A tryptophan set in a helix is the most distinctive residue of this site on a nucleotidyltransferase family protein from Propionibacteriaceae. The binder is a nanobody. All structures and binding outcomes here come from computation, and none has been measured.

Target: MDATLLADIDRRAAIEATSRSSVIRAALQAYLAGAPRGVLKISADSLRRIAEIGDRYGLASLEVFGSVAAGTATPASDVDLLYELRPGRRLGWEIEDLTAELAEVFGRPVDLVARTALHPRLKDAVLNQAQAIYAT

Starting nanobody: EVQLVESGGGLVQPGGSLRLSCAASGGTYSIKVMGWFRQAPGKEREFVAAILVRRGITAYADSVKGRFTISADNSKNTAYLQMNSLKPEDTAVYYCAKKDALGNEDWGQGTLVTVSS

Modelled complex:
Amino acid sequence: MDATLLADIDRRAAIEATSRSSVIRAALQAYLAGAPRGVLKISADSLRRIAEIGDRYGLASLEVFGSVAAGTATPASDVDLLYELRPGRRLGWEIEDLTAELAEVFGRPVDLVARTALHPRLKDAVLNQAQAIYAT
Amino acid sequence: EVQLVESGGGLVQPGGSLRLSCAASGGTYSIKVMGWFRQAPGKEREFVAAILVRRGITAYADSVKGRFTISADNSKNTAYLQMNSLKPEDTAVYYCAKKDALGNEDWGQGTLVTVSS
């Protein structure tokens, strides 16, 4: 383990008021559990497919939130997505097709929520851990 | 057509508790957000609580934090508001609202809560 990595681990341990071995143990436990550590990982192929879908449906943005964005998702977790439409765009029944296409990209169920459905107080709670995966 | 039916309102003494229910039926698109608002006589309608029904993410007005709890039963399209430590200032008509996947908003007819000696 190189000195730069060890220094970063020690810095983290000091910030969290814990030991080097505790930081390493937590990191290894998170890795073995398959949980990302606060960073959403989506393959380049998936991001390309999401961009094609977003363009076709007229999305302005698409964000992941909930357990996937927070790094607490399991393989069985639904993917929570927040969407916004480009100005002047509308969806009707296409919302069901959009949801299904996104579910195919992620290989699991998707819960798709309009950004306009969120009360400002609820929006703050949702966006705290949201990560953009498509934007125009 | 969308219907939201509130229940559980009534008269209660200060310090008491009530549980409001809101059952949503009809509608074309999945319900994503349910919430509660209230309007006291002579005042503007104000936000009380909301929940993102599948994930369970919640938000509250500062005036009710720690006393009120919103929850949802996603399988029944029903939201609940547990109101504890009620004060005379909580007296209002309580309205349920929902938003669907497209952001369309619908409201219930309201249920009266009176907190009085």

Residues are numbered sequentially along each chain, not by an antibody scheme, and belong to the nanobody unless assigned to the target. Each mutant is compared with the working design, the best so far.

## Mutant 1

Problem: What does V33Y/A101R, in CDR1 and CDR3, do?

Solution: Predicted binding is weaker. V33 rests against target A117 and L122, and the A101 backbone hydrogen-bonds to target Y83. The mutant cannot be placed reliably, but either larger side chain may crowd these contacts.

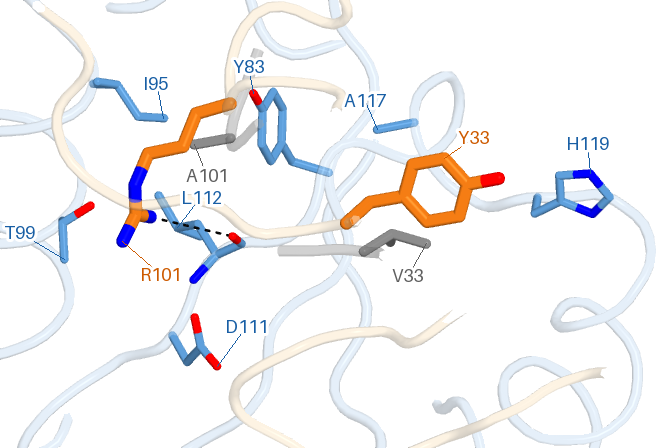
V33Y/A101R, with old side chains gray and new ones orange, near target Y83, D111 and A117 in blue. Throughout, dashed lines are the polar contacts of just the one model drawn; some don't hold up in repeat predictions, and the text doesn't count them.

## Mutant 2

Problem: How does Y29W/A59G, in CDR1 and CDR2, fare?

Solution: The calculation disfavors it. Y29 lies against target G92 and I95, and A59 against target R121 and L122. The new geometry is uncertain; tryptophan may fit poorly, while glycine gives up a packing methyl group.

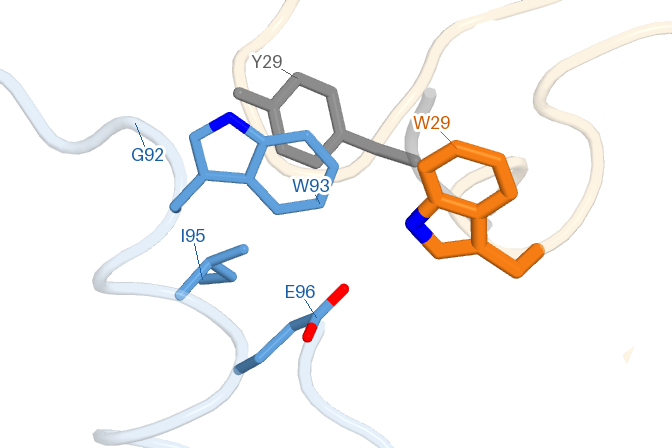
Y29W, overlaid on the earlier pose, near target G92, W93 and I95.

## Mutant 3

Problem: What follows from K32M/D100M, which removes charges from CDR1 and CDR3?

Solution: Computed binding goes down. K32 forms a salt bridge with target D111, whereas D100 only grazes target A117. Losing the bridge is a plausible cause, though no dependable structure confirms it.

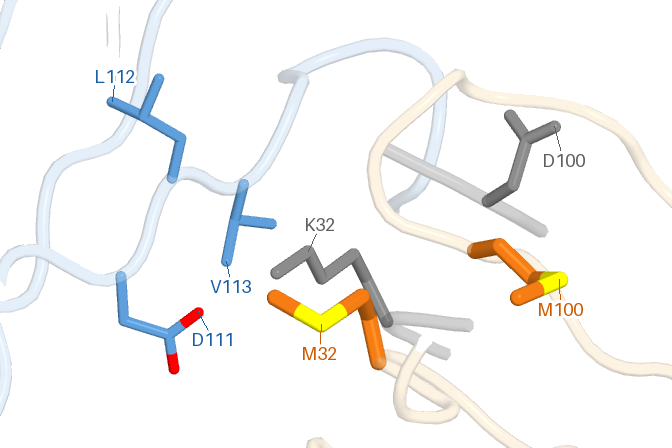
K32M/D100M with target D111, L112 and V113.

## Mutant 4

Problem: What is the effect of V53L/K99R, in CDR2 and CDR3?

Solution: It is predicted to stabilize the complex greatly and becomes the working design. Like lysine, R99 hydrogen-bonds to the target T116 backbone and touches target A117, but it also reaches target H119. Position 53 makes no lasting contact before or after. Arginine's broad tip may explain the gain, though neither substitution is tested alone.

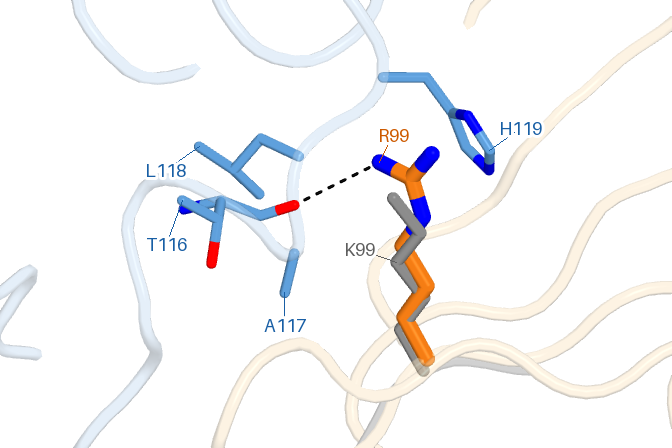
K99R beside target T116, A117 and H119.

## Mutant 5

Problem: What happens when L52Q/L102T makes two CDR positions polar?

Solution: Predicted binding is far weaker. L52 covers target F65 and V113, and L102 meets target I95. No trustworthy arrangement emerges for the mutant, but polar groups probably suit these greasy surfaces poorly.

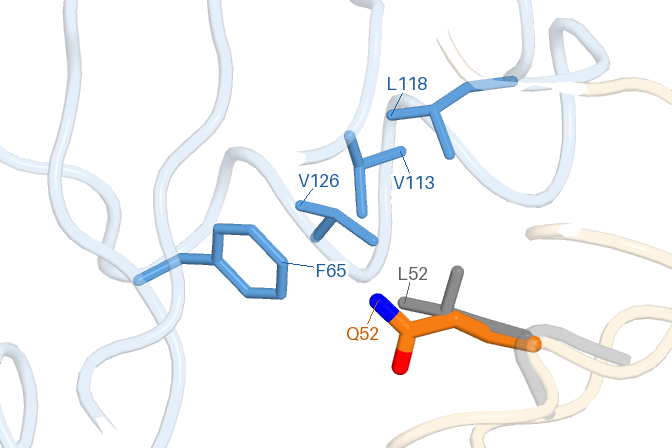
L52Q, overlaid on the earlier pose, near target F65 and V113.

## Mutant 6

Problem: How does binding respond to L102A/E105Y in CDR3?

Solution: Computed binding drops sharply. A102 gives up leucine's packing against target I95 and merely brushes target Y83 and G92, suggesting it is too short. Y105 loses glutamate's faint contact with target H119. Elsewhere, Y29 gains a hydrogen bond to the target W93 backbone, while A101 loses one to target A114.

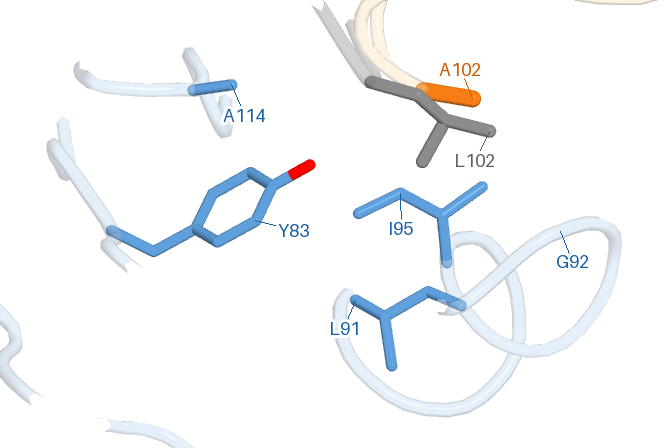
L102A near target Y83, G92 and I95.

## Mutant 7

Problem: What does V33I/N104D, in CDR1 and CDR3, change?

Solution: Predicted binding is stronger, and both substitutions are kept. I33 retains valine's contacts and adds target L118. D104 forms a salt bridge with target R90, where asparagine had no steady partner. Better packing and charge pairing may both contribute. Hydrogen bonds to the target backbone also shift: Y29 gains target W93, R99 moves from target T116 to A117, and A101 loses target A114.

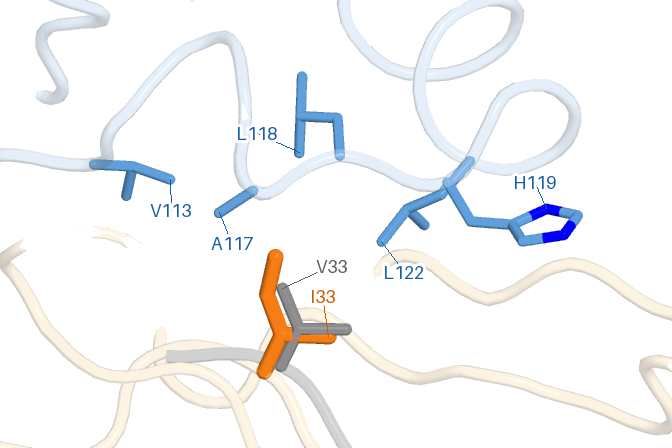
V33I beside target A117, L118 and L122.

## Mutant 8

Problem: What comes of Y29H/T58I, in CDR1 and CDR2?

Solution: The calculation strongly disfavors it. H29 only skims target G92, I95 and E96, losing tyrosine's packing and its hydrogen bond to target W93. Position 58 stays marginal, near target L122, so the smaller ring is the likelier cause.

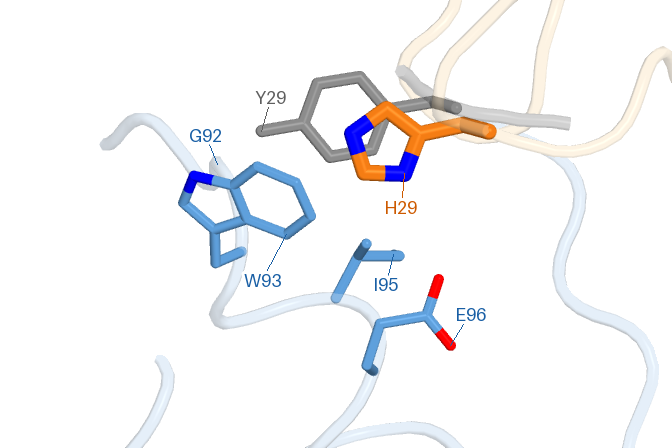
Y29H near target G92, W93, I95 and E96.

## Mutant 9

Problem: How does L52I/T58I, within CDR2, compare?

Solution: It is predicted to destabilize the complex severely, and its placement is unreliable. Isoleucine branches nearer the backbone than leucine and may spoil the fit against target F65 and V113. However, T58I appears in the previous mutant too and could share the blame.

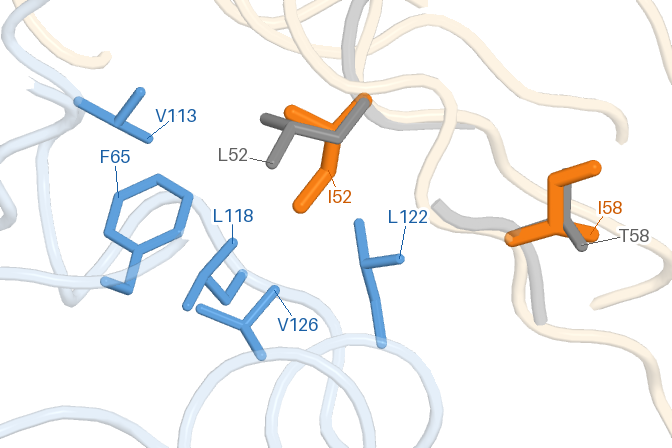
L52I/T58I, overlaid on the earlier pose, near target F65, V113 and L122.

## Mutant 10

Problem: What happens when R99W/E105V removes two CDR3 charges?

Solution: Computed binding goes up, making this the working design. W99 still lies against target A117 but lacks arginine's hydrogen bond to it. Position 105 has no stable contact either way, and R55 loses touch with target G66. These contacts do not explain the gain.

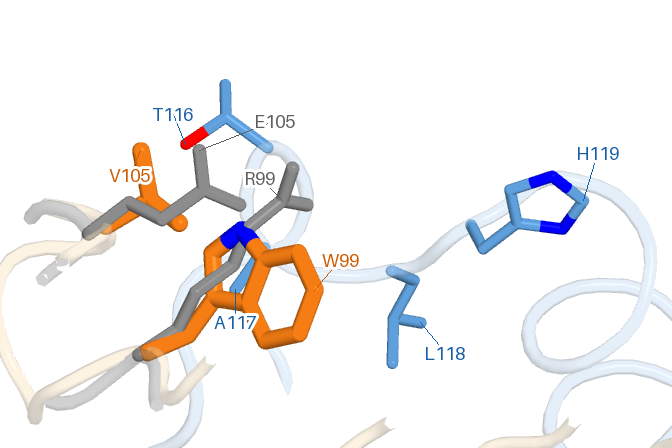
R99W/E105V with target T116, A117 and H119.

## Mutant 11

Problem: What do aromatic rings do in L52F/L102Y?

Solution: Predicted binding becomes much weaker. In the working design, L52 fits against target F65 and V113, and L102 against target L91, G92 and I95. The rings may be too bulky, although their contacts cannot be assigned with confidence.

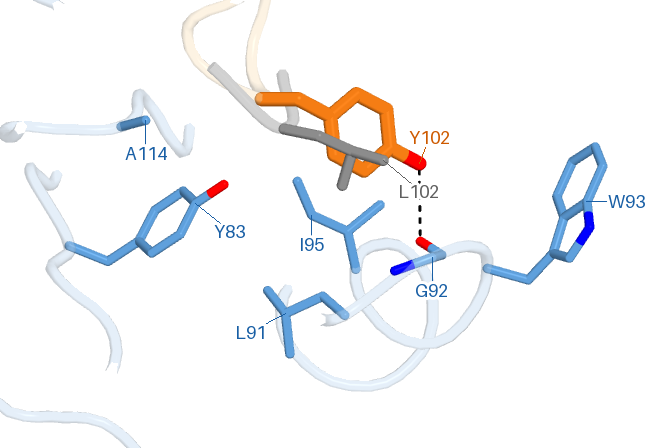
L102Y near target L91, G92 and I95.

## Mutant 12

Problem: How does K32N/L102P, in CDR1 and CDR3, fare?

Solution: It is heavily disfavored by the calculation, with no reliable pose. K32 pairs with target D111 and hydrogen-bonds to the target L112 backbone; asparagine lacks its charge and reach. Proline may also bend CDR3 away from target L91 and I95.

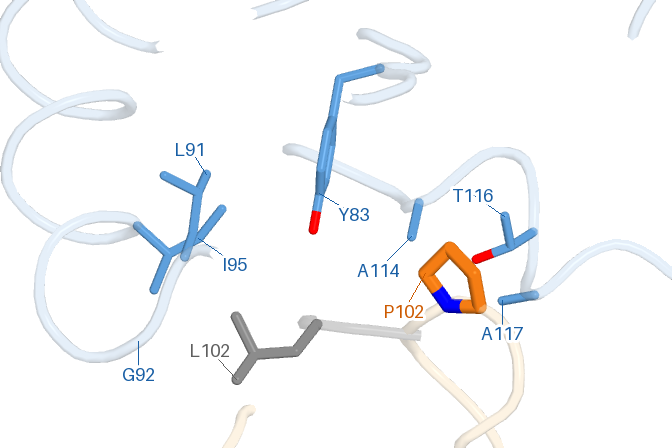
L102P, overlaid on the earlier pose, near target Y83, L91 and I95.

## Mutant 13

Problem: What results from K32L/R54K, in CDR1 and CDR2?

Solution: Computed binding falls steeply. L32 still touches target V113 but loses the bonds to target D111 and L112. K54 pairs with target D111 in place of arginine's partner, target D78, and L102 slips off target L91. One salt bridge where there were two probably serves this acidic patch less well.

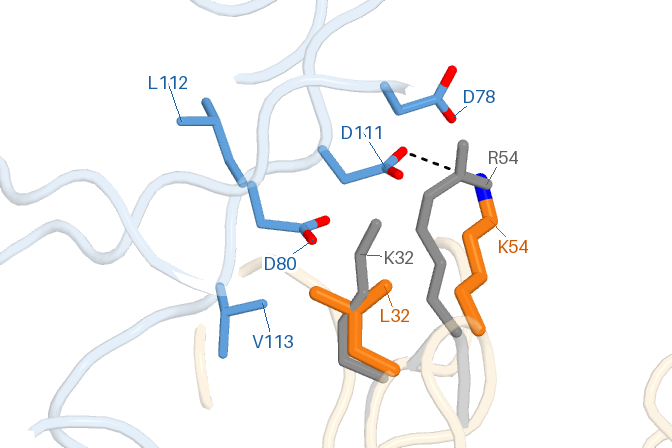
K32L/R54K near target D78, D111 and V113.

## Mutant 14

Problem: What does A59Y/L102N, in CDR2 and CDR3, do?

Solution: A large destabilization is predicted, and the bound geometry is unclear. Tyrosine may crowd target R121 and L122, where alanine fits, and polar asparagine is probably a poor replacement for leucine beside target L91 and I95.

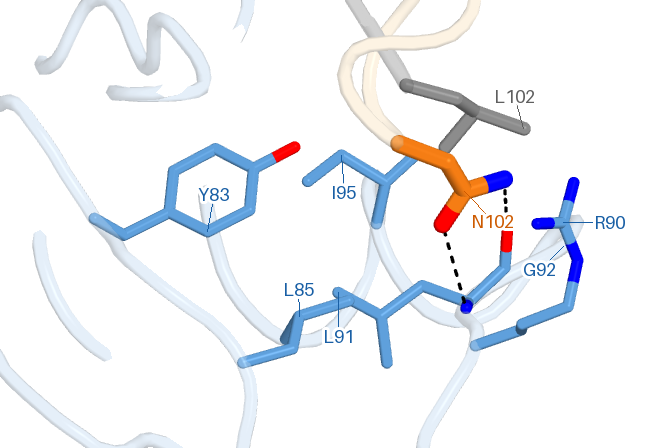
L102N near target L91, G92 and I95.

## Mutant 15

Problem: What is the effect of R55L/A59W in CDR2?

Solution: Predicted binding is far weaker. L55 touches target F65 and D80 but cannot keep arginine's salt bridge to the latter. W59 retains alanine's partners, yet Y60 loses its backbone hydrogen bond to target R121, and I33 loses target L118. Lost charge and added bulk may both matter.

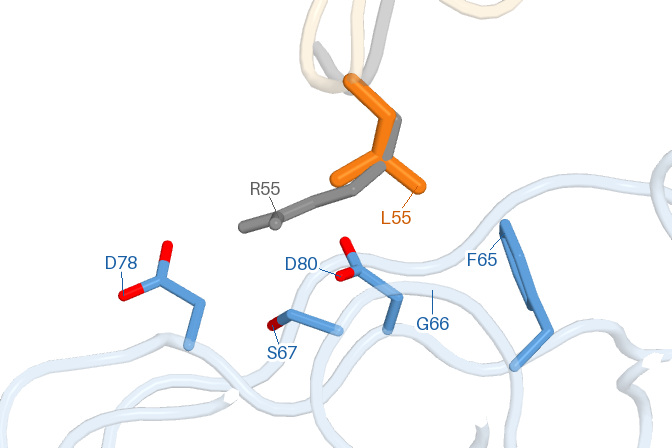
R55L near target F65, D78 and D80.

## What the target wants

The best design is mutant 10, which carries V33I/V53L/K99W/N104D/E105V relative to the start. Its predicted binding is far stronger than the starting nanobody's, and its interface is modelled with confidence.

Final nanobody: EVQLVESGGGLVQPGGSLRLSCAASGGTYSIKIMGWFRQAPGKEREFVAAILLRRGITAYADSVKGRFTISADNSKNTAYLQMNSLKPEDTAVYYCAKWDALGDVDWGQGTLVTVSS

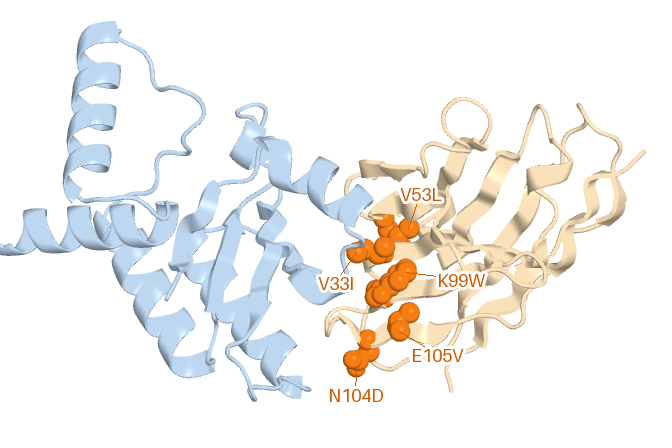
The final complex, with the target pale blue, the binder pale orange and side chains that differ from the start as orange spheres.

The predictions favor closely fitted hydrophobic side chains: L52 on target F65 and V113, L102 on target L91, G92 and I95, and I33 on target A117, L118 and L122. They also favor Y29, which both packs and hydrogen-bonds at target W93, a small alanine at 59, and a broad side chain such as W99 over target A117.

Charge pairing completes the modelled interface: K32, R54 and R55 meet target D111, D78 and D80, respectively, and D104 meets target R90. Framework residues F37, F47, Y60 and D62, never varied here, hold target H119 and R121.

The calculation disfavors mutants that replace either key leucine, exchange Y29, resize A59, put tyrosine at 33, or remove positive charge facing the target's aspartates. Because the substitutions come in pairs, each single-position preference remains an inference.